# Antibody variants against a bacterial quercetin dioxygenase-like cupin

An arginine on a β-strand distinguishes this site on the target, a bacterial quercetin dioxygenase-like cupin family protein. Both chains of the starting antibody Fv meet it, through its backbone and its side chain. All structures and outcomes here are computed predictions, untested by experiment.

Target: MDTLIRRAEARRTTTPNATMTTFASPTQGASRQALWRVEMAPGAAGPDHVMAGEQIWAVVAGAARVEVAGEVADLGPGDTLVLPAGVLRRIHADADRGLEAVVTGPGDDTASGPGREPVVPPWIA

Starting Fv: VH: EVQLVQSGAEVKKPGASVKVSCKASGYTFRGYPMHWVRQAPGQGLEWIGGILIFFDQTFYRRKFQGRVTMTADTSTSTVYMELSSLRSEDTAVYYCARLKDKTDSGFGYWGQGTLVTVSS VL: DVQVTQSPSSLSASVGDRVTITCRSSQSLLDKDGDNYLSWYLHKPGKAPQLLIYEASNRASGVPDRFSGSGSGTDFTLTISSLQPEDFATYYCQQLYELPWTFGQGTKVEIK

Predicted starting complex, target first:
Amino acid sequence: MDTLIRRAEARRTTTPNATMTTFASPTQGASRQALWRVEMAPGAAGPDHVMAGEQIWAVVAGAARVEVAGEVADLGPGDTLVLPAGVLRRIHADADRGLEAVVTGPGDDTASGPGREPVVPPWIA
Amino acid sequence: EVQLVQSGAEVKKPGASVKVSCKASGYTFRGYPMHWVRQAPGQGLEWIGGILIFFDQTFYRRKFQGRVTMTADTSTSTVYMELSSLRSEDTAVYYCARLKDKTDSGFGYWGQGTLVTVSS
Amino acid sequence: DVQVTQSPSSLSASVGDRVTITCRSSQSLLDKDGDNYLSWYLHKPGKAPQLLIYEASNRASGVPDRFSGSGSGTDFTLTISSLQPEDFATYYCQQLYELPWTFGQGTKVEIK
């Protein structure tokens, strides 16, 4: 059983809003959980979306404003945010510092949006 | 097996629009972005943009912003690229392309290409 | 935007020759995890491009081992160790480090 995942084995997914680097997932270490790094350029904003499972976001560098369930949370380095399952969210990276965070959640988690069926994002699978 | 099958060649006049289709099969359609690349005669390959299908989010190279629209129809597993206000410089073979795997490791799967000719 | 530039623009070679094509990036393509986001493609007229090398040095599935990639950061090389008749084509490098993803201008390899 391969339980050690080397740094060079991390896989990277680029979207317009963020770069995700997956450290562990169901296809990367056979984990039932996924663990990845999110990097967002200064001023970047992600889409409104819903996750079927809970996520935990731990901010490493920069800052973020997170819209979640109609409320706003401001995060800085060292802050941790628990994003509940089934709740609409949107992530805004700081205009000057951007954002770097480590995120975990279920390895079979799904993302959804208006009028679309759920799908497991590539960085979680 | 992964297959990307594109619509046939088009001949258009300057100022018109063209809509090229790319039907995907052999994989979970919404699990991967679809990208578009073109090659004008005597020129190299040029990335146009892509669509992140599961969020219905598009991203375009700046020179195409405002002239290109990419959409996806999940019921038919088909991506469309529409290019408007056509110019002679838009004459090219247009390819849809998918990444090799879930990482940024290069385009491992390509459509057969669609020749779009813009002439008076 | 990240630019990648290939050298040479074209070359002629005989079957059996060793061929080397270089790709230079305007910025480092090496990420903080030690991976280089550069790919190489083969493109023949009337066919779709074919991925040869990904992440600078890994051969794609089904690609003969006469093709190899090397380099890191800003300077990369594609080598064909013993050119075969089917290798006449145009070769492209591409950076996937940062959007917009960009291709080199191409290197045309002609068989004498």

Antibody residues are labelled heavy or light and numbered sequentially along each chain. The arginine, target Arg12, forms a salt bridge with heavy Asp104 and rests against light Tyr37. Each variant is built on, and compared with, the best design so far, called the baseline.

## 1. Light 37

Lysine in place of light Tyr37 shifts predicted binding unfavorably. The tyrosine lies against target Arg12, so repulsion between positive charges is a plausible cause, although the variant cannot be placed reliably on the target. Tyrosine stays.

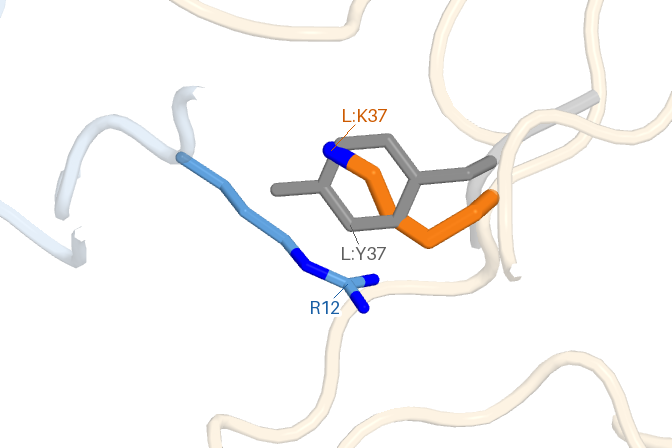
Lysine (new, orange) replaces light Tyr37 (old, gray) beside target Arg12 (blue). Only one of the repeated predictions is pictured each time, with dashes for its possible hydrogen bonds; only those that persist from model to model count as bonds in the text.

## 2. Heavy 31 and light 33

Asparagine in place of heavy Gly31, with isoleucine in place of light Asp33: strongly unfavorable in the prediction. The glycine only grazes target Val119 and Pro122, while the aspartate contacts target Arg7 and forms a salt bridge with Arg37. Isoleucine cannot make that bridge, and asparagine may crowd its neighbors, but no dependable complex emerges to distinguish these explanations. Neither mutation is kept.

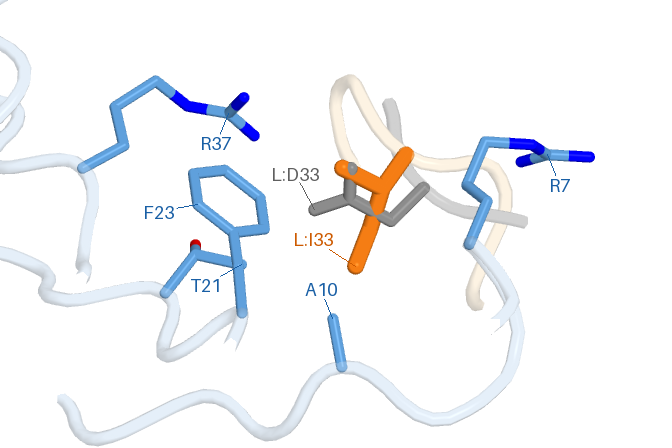
Isoleucine replaces light Asp33, shown with target Arg7, Phe23 and Arg37.

## 3. Light 35

With asparagine in place of light Asp35, modelled binding is stronger than the baseline's. The aspartate scarcely reaches target Ala8 and Ala10, whereas asparagine settles against Ala8 and hydrogen-bonds to its backbone. An amide can donate a hydrogen bond where a carboxylate cannot, which probably explains the gain, despite a lost bond between the heavy Phe55 backbone and target Arg116. The mutation joins the baseline.

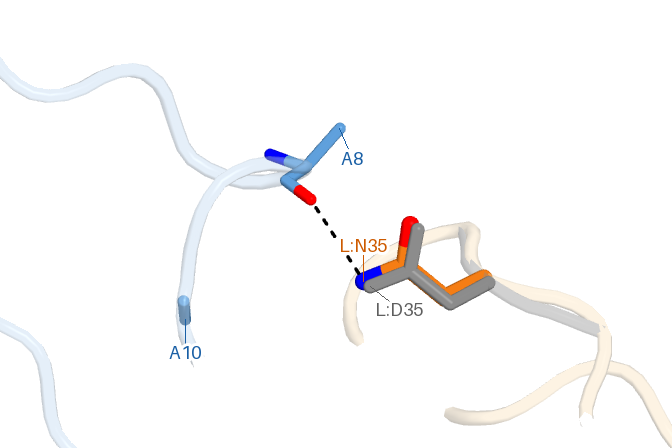
Asparagine replaces light Asp35 near target Ala8 and Ala10.

## 4. Heavy 103 and light 32

Serine in place of heavy Thr103 and arginine in place of light Lys32 together shift predicted binding favorably. Serine still touches target Arg11 but loses a hydrogen bond to the Arg12 backbone. Arginine preserves the salt bridges to target Glu39 and Glu100 and stays beside Arg37. Its backbone bond to target Arg7 lapses, while light Asp33 gains contact there. These contacts do not clearly explain the improvement, and both mutations are carried forward without individual credit.

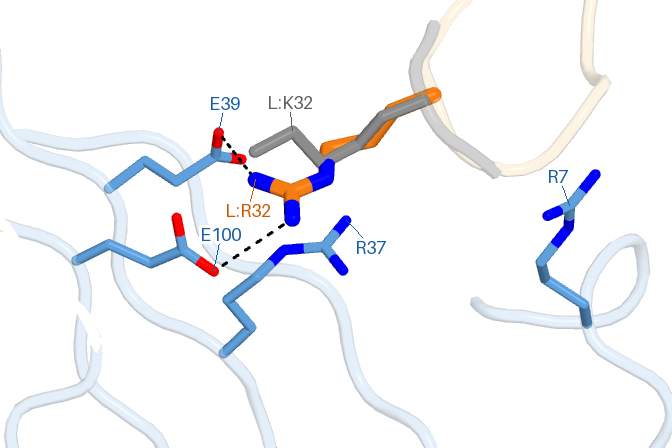
Arginine replaces light Lys32 among target Arg7, Arg37, Glu39 and Glu100.

## 5. Light 32

Histidine in place of light Arg32: strongly unfavorable for computed binding. Contact with target Arg37 survives, but the salt bridges to Glu39 and Glu100 disappear. Shorter and mostly uncharged, histidine seems unable to serve this acidic pair. A new hydrogen bond from heavy Ser103 to the target Arg12 backbone does not compensate, and arginine stays.

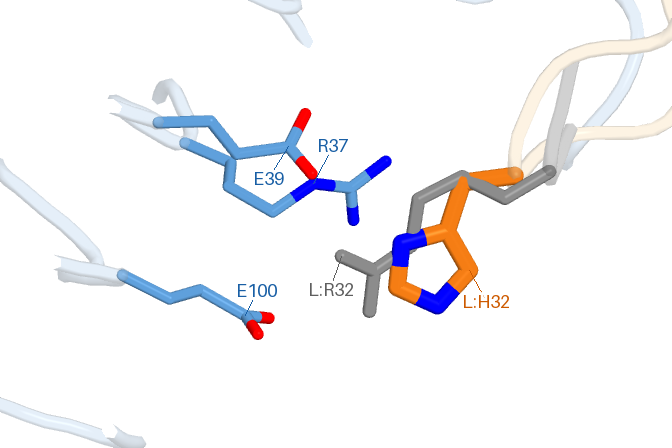
Histidine replaces light Arg32 near target Arg37, Glu39 and Glu100.

## 6. Heavy 59 and light 32

With asparagine in place of both heavy Phe59 and light Arg32, expected binding is weaker than the baseline's. Heavy 59 still contacts target Pro16. Light 32 gains a backbone hydrogen bond to target Arg7 but gives up Arg37 and the glutamate bridges. Lost charge is again a likely cause, though the heavy mutation may contribute. Both are dropped.

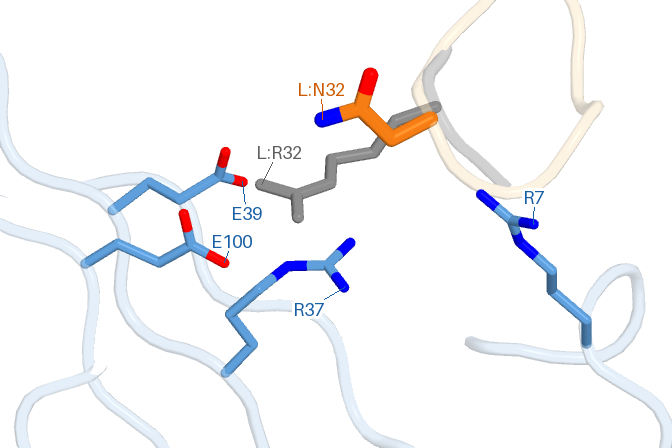
Asparagine replaces light Arg32, shown with target Arg7, Arg37, Glu39 and Glu100.

## 7. Heavy 55

Tyrosine in place of heavy Phe55 leaves predicted binding about where it was. The ring keeps target Pro47 and His49 but loses contact with Ala111 and Trp123, suggesting some latitude in how an aromatic group sits here. The baseline retains phenylalanine.

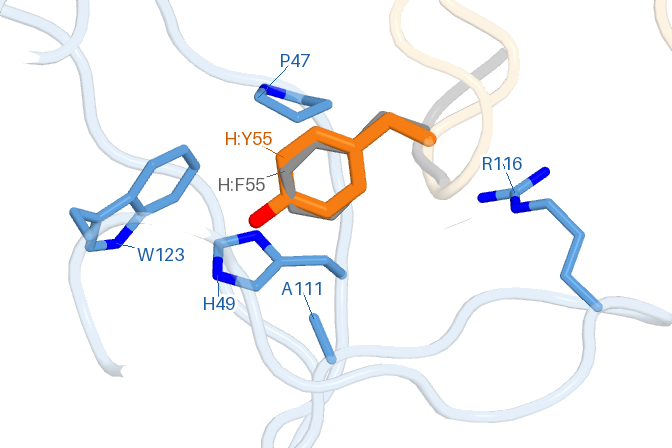
Tyrosine replaces heavy Phe55, shown with target Pro47, His49, Ala111 and Trp123.

## 8. Heavy 54 and 104

Glutamate in place of heavy Phe54, with histidine in place of heavy Asp104: unfavorable as modelled. The phenylalanine covers a nonpolar patch of target Val119, Pro121, Pro122 and Trp123. The aspartate pairs with target Arg12 and hydrogen-bonds to Thr14. The antibody now sits differently, and neither new residue holds a consistent contact. Either charge on a nonpolar patch or loss of the polar network could be responsible. The baseline stands.

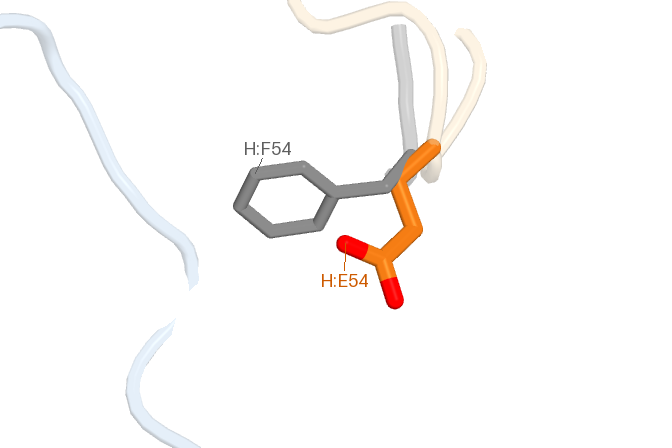
Glutamate replaces heavy Phe54, with the old binder laid onto the new pose and no target residue close enough to draw.

## 9. Heavy 104 and light 32

With asparagine in place of heavy Asp104 and tyrosine in place of light Arg32, predicted binding is far weaker than the baseline's. The antibody's placement becomes uncertain. Each mutation removes a charge used in salt bridges, to target Arg12 and to target Glu39 and Glu100 respectively, so both may contribute. Neither is retained.

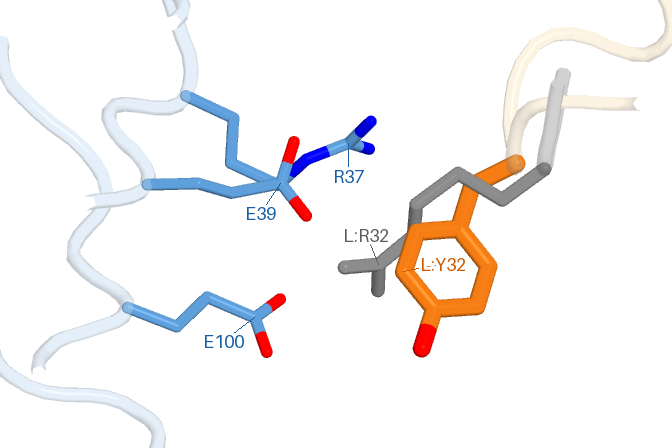
Tyrosine replaces light Arg32, shown with target Arg37, Glu39 and Glu100.

## 10. Heavy 54

Leucine in place of heavy Phe54 shifts computed binding favorably. It keeps target Val119, Pro121 and Trp123 while releasing Pro122, and heavy Gln57 loses touch with target Pro16. The contacts alone do not explain the gain, but a smaller, branched hydrophobic group may fit this patch more comfortably than a flat ring. Leucine enters the baseline.

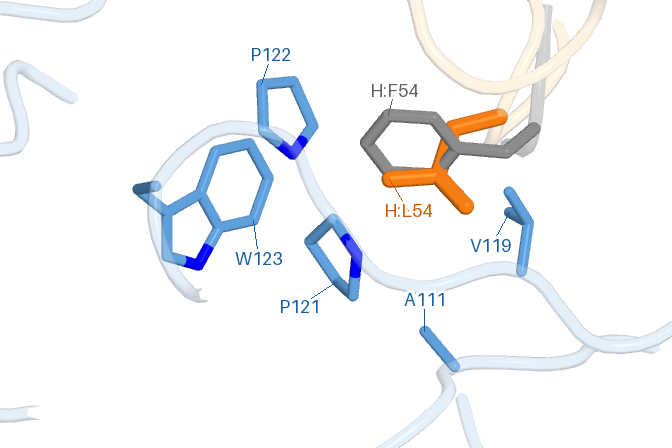
Leucine replaces heavy Phe54 near target Val119, Pro121, Pro122 and Trp123.

## 11. Heavy 30 and 102

Alanine in place of heavy Arg30, with histidine in place of heavy Lys102: favorable in the prediction. Alanine keeps target Val119, forgoes a hydrogen bond to the Glu117 backbone and removes a positive charge near Arg116. Histidine keeps target Pro122, Ala125 and the backbone bond to Thr13, but leaves Arg11.

Nearby, heavy Asp56 gains contact with target Arg116, heavy Leu52 reaches target Pro16, and heavy Leu54 trades target Trp123 for Ala111. Less repulsion from the target's arginines is a reasonable inference, though the mutations' shares are unknown. Both are kept.

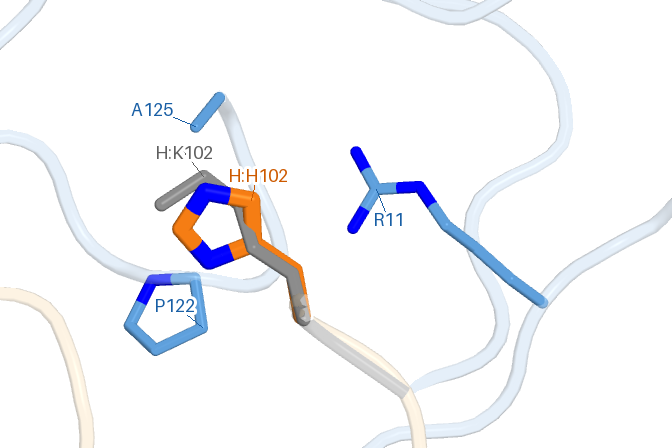
Histidine replaces heavy Lys102 near target Arg11, Pro122 and Ala125.

## 12. Light 37

With glutamate in place of light Tyr37, modelled binding is on par with the baseline's. Glutamate only brushes target Arg12 and forms no salt bridge. Taken with variant 1, this suggests that the ring is dispensable but a positive charge is unwelcome. Tyrosine remains.

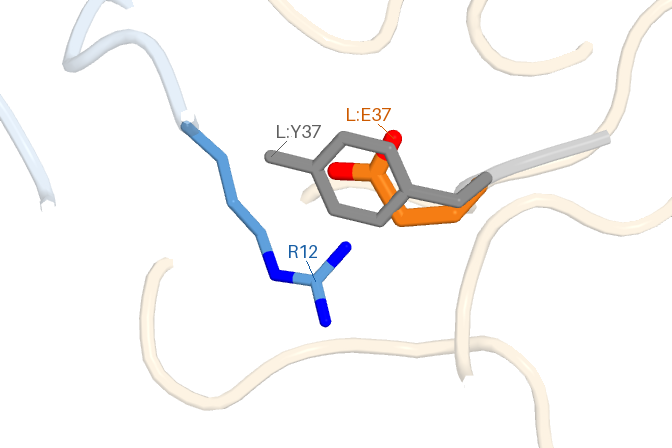
Glutamate replaces light Tyr37 beside target Arg12.

## 13. Heavy 30 and 102

Arginine in place of heavy Ala30 and tyrosine in place of heavy His102 shift predicted binding very unfavorably. No trustworthy arrangement shows what becomes of the contacts with target Val119, Thr13, Pro122 and Ala125. Earlier baselines accommodate this arginine, so crowding by tyrosine is a possibility, perhaps compounded by renewed repulsion from target Arg116. Both mutations are discarded.

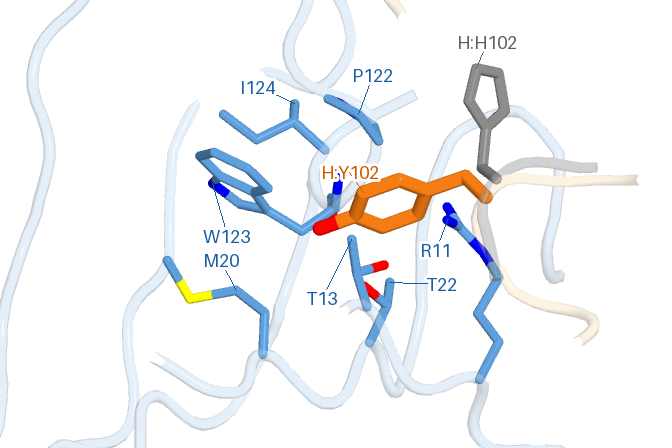
Tyrosine replaces heavy His102, with the variant laid onto the earlier design's pose near target Arg11, Thr13, Pro122 and Trp123.

## 14. Heavy 57

Glutamate in place of heavy Gln57: no appreciable effect on expected binding. It keeps target Pro47 and adds contact with Pro16 and a hydrogen bond to Asn17. The cost of drawing a charge out of water may offset these additions. Glutamine stays.

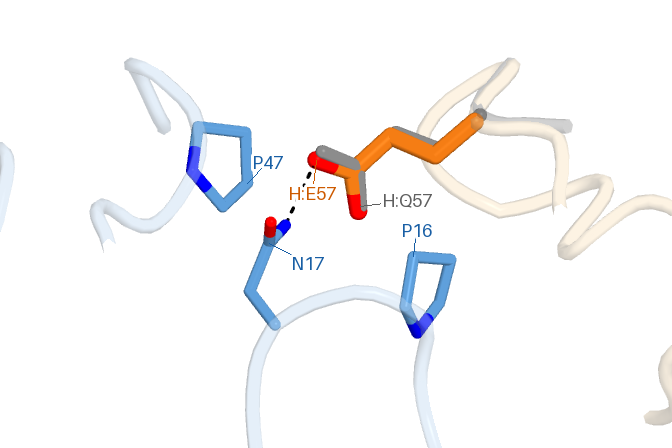
Glutamate replaces heavy Gln57 among target Pro16, Asn17 and Pro47.

## 15. Heavy 102

With glycine in place of heavy His102, predicted binding is comparable to the baseline's. Glycine loses target Ala125 and only skims Thr13 and Pro122, while heavy Asp104 gains packing against target Arg12. The histidine side chain therefore appears inessential, although the baseline keeps it.

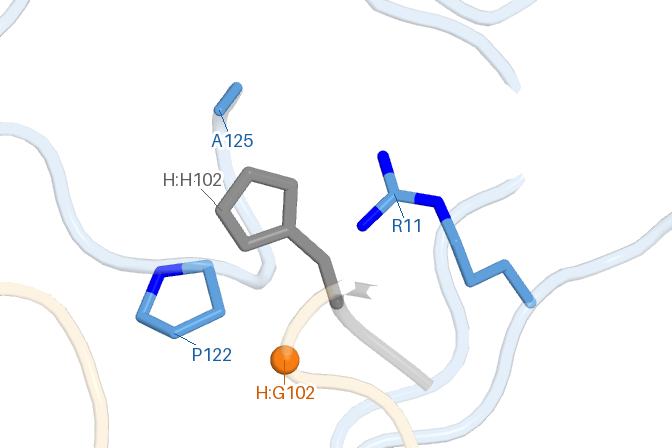
Glycine replaces heavy His102, shown with target Arg11, Pro122 and Ala125.

## The resulting design and the target's preferences

Variant 11 is the best overall, with predicted binding far stronger than the starting Fv's and a confidently modelled interface. Its accumulated mutations give heavy Ala30, Leu54, His102 and Ser103, and light Arg32 and Asn35.

Final Fv: VH: EVQLVQSGAEVKKPGASVKVSCKASGYTFAGYPMHWVRQAPGQGLEWIGGILILFDQTFYRRKFQGRVTMTADTSTSTVYMELSSLRSEDTAVYYCARLKDHSDSGFGYWGQGTLVTVSS VL: DVQVTQSPSSLSASVGDRVTITCRSSQSLLDRDGNNYLSWYLHKPGKAPQLLIYEASNRASGVPDRFSGSGSGTDFTLTISSLQPEDFATYYCQQLYELPWTFGQGTKVEIK

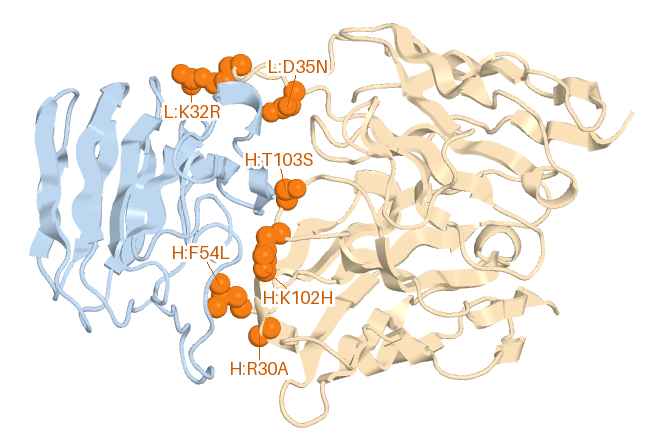
The final complex shows the target in pale blue and the binder in pale orange, with side chains that differ from the start as orange spheres.

On the light chain, the predictions favor a long, positive side chain at position 32, reaching target Glu39 and Glu100, and a neutral amide at 35 for the target Ala8 backbone. They also support keeping aspartates at light 33 and heavy 104, opposite target Arg37 and Arg12, although these are changed only in paired mutations. The backbones of light Leu96 and Tyr97 hold target Arg12 as well.

On the heavy chain, the predictions favor leucine at 54 against target Ala111, Val119 and Pro121, and accept either phenylalanine or tyrosine at 55 against target Pro47 and His49. They prefer uncharged residues of small to moderate size at heavy 30 and 102, taken together.

They argue most clearly against removing the charge at light 32 or putting a positive one at light 37. More tentatively, they disfavor charge at heavy 54, a bulky ring at heavy 102, and positive side chains near target arginines where no acidic partner is within reach.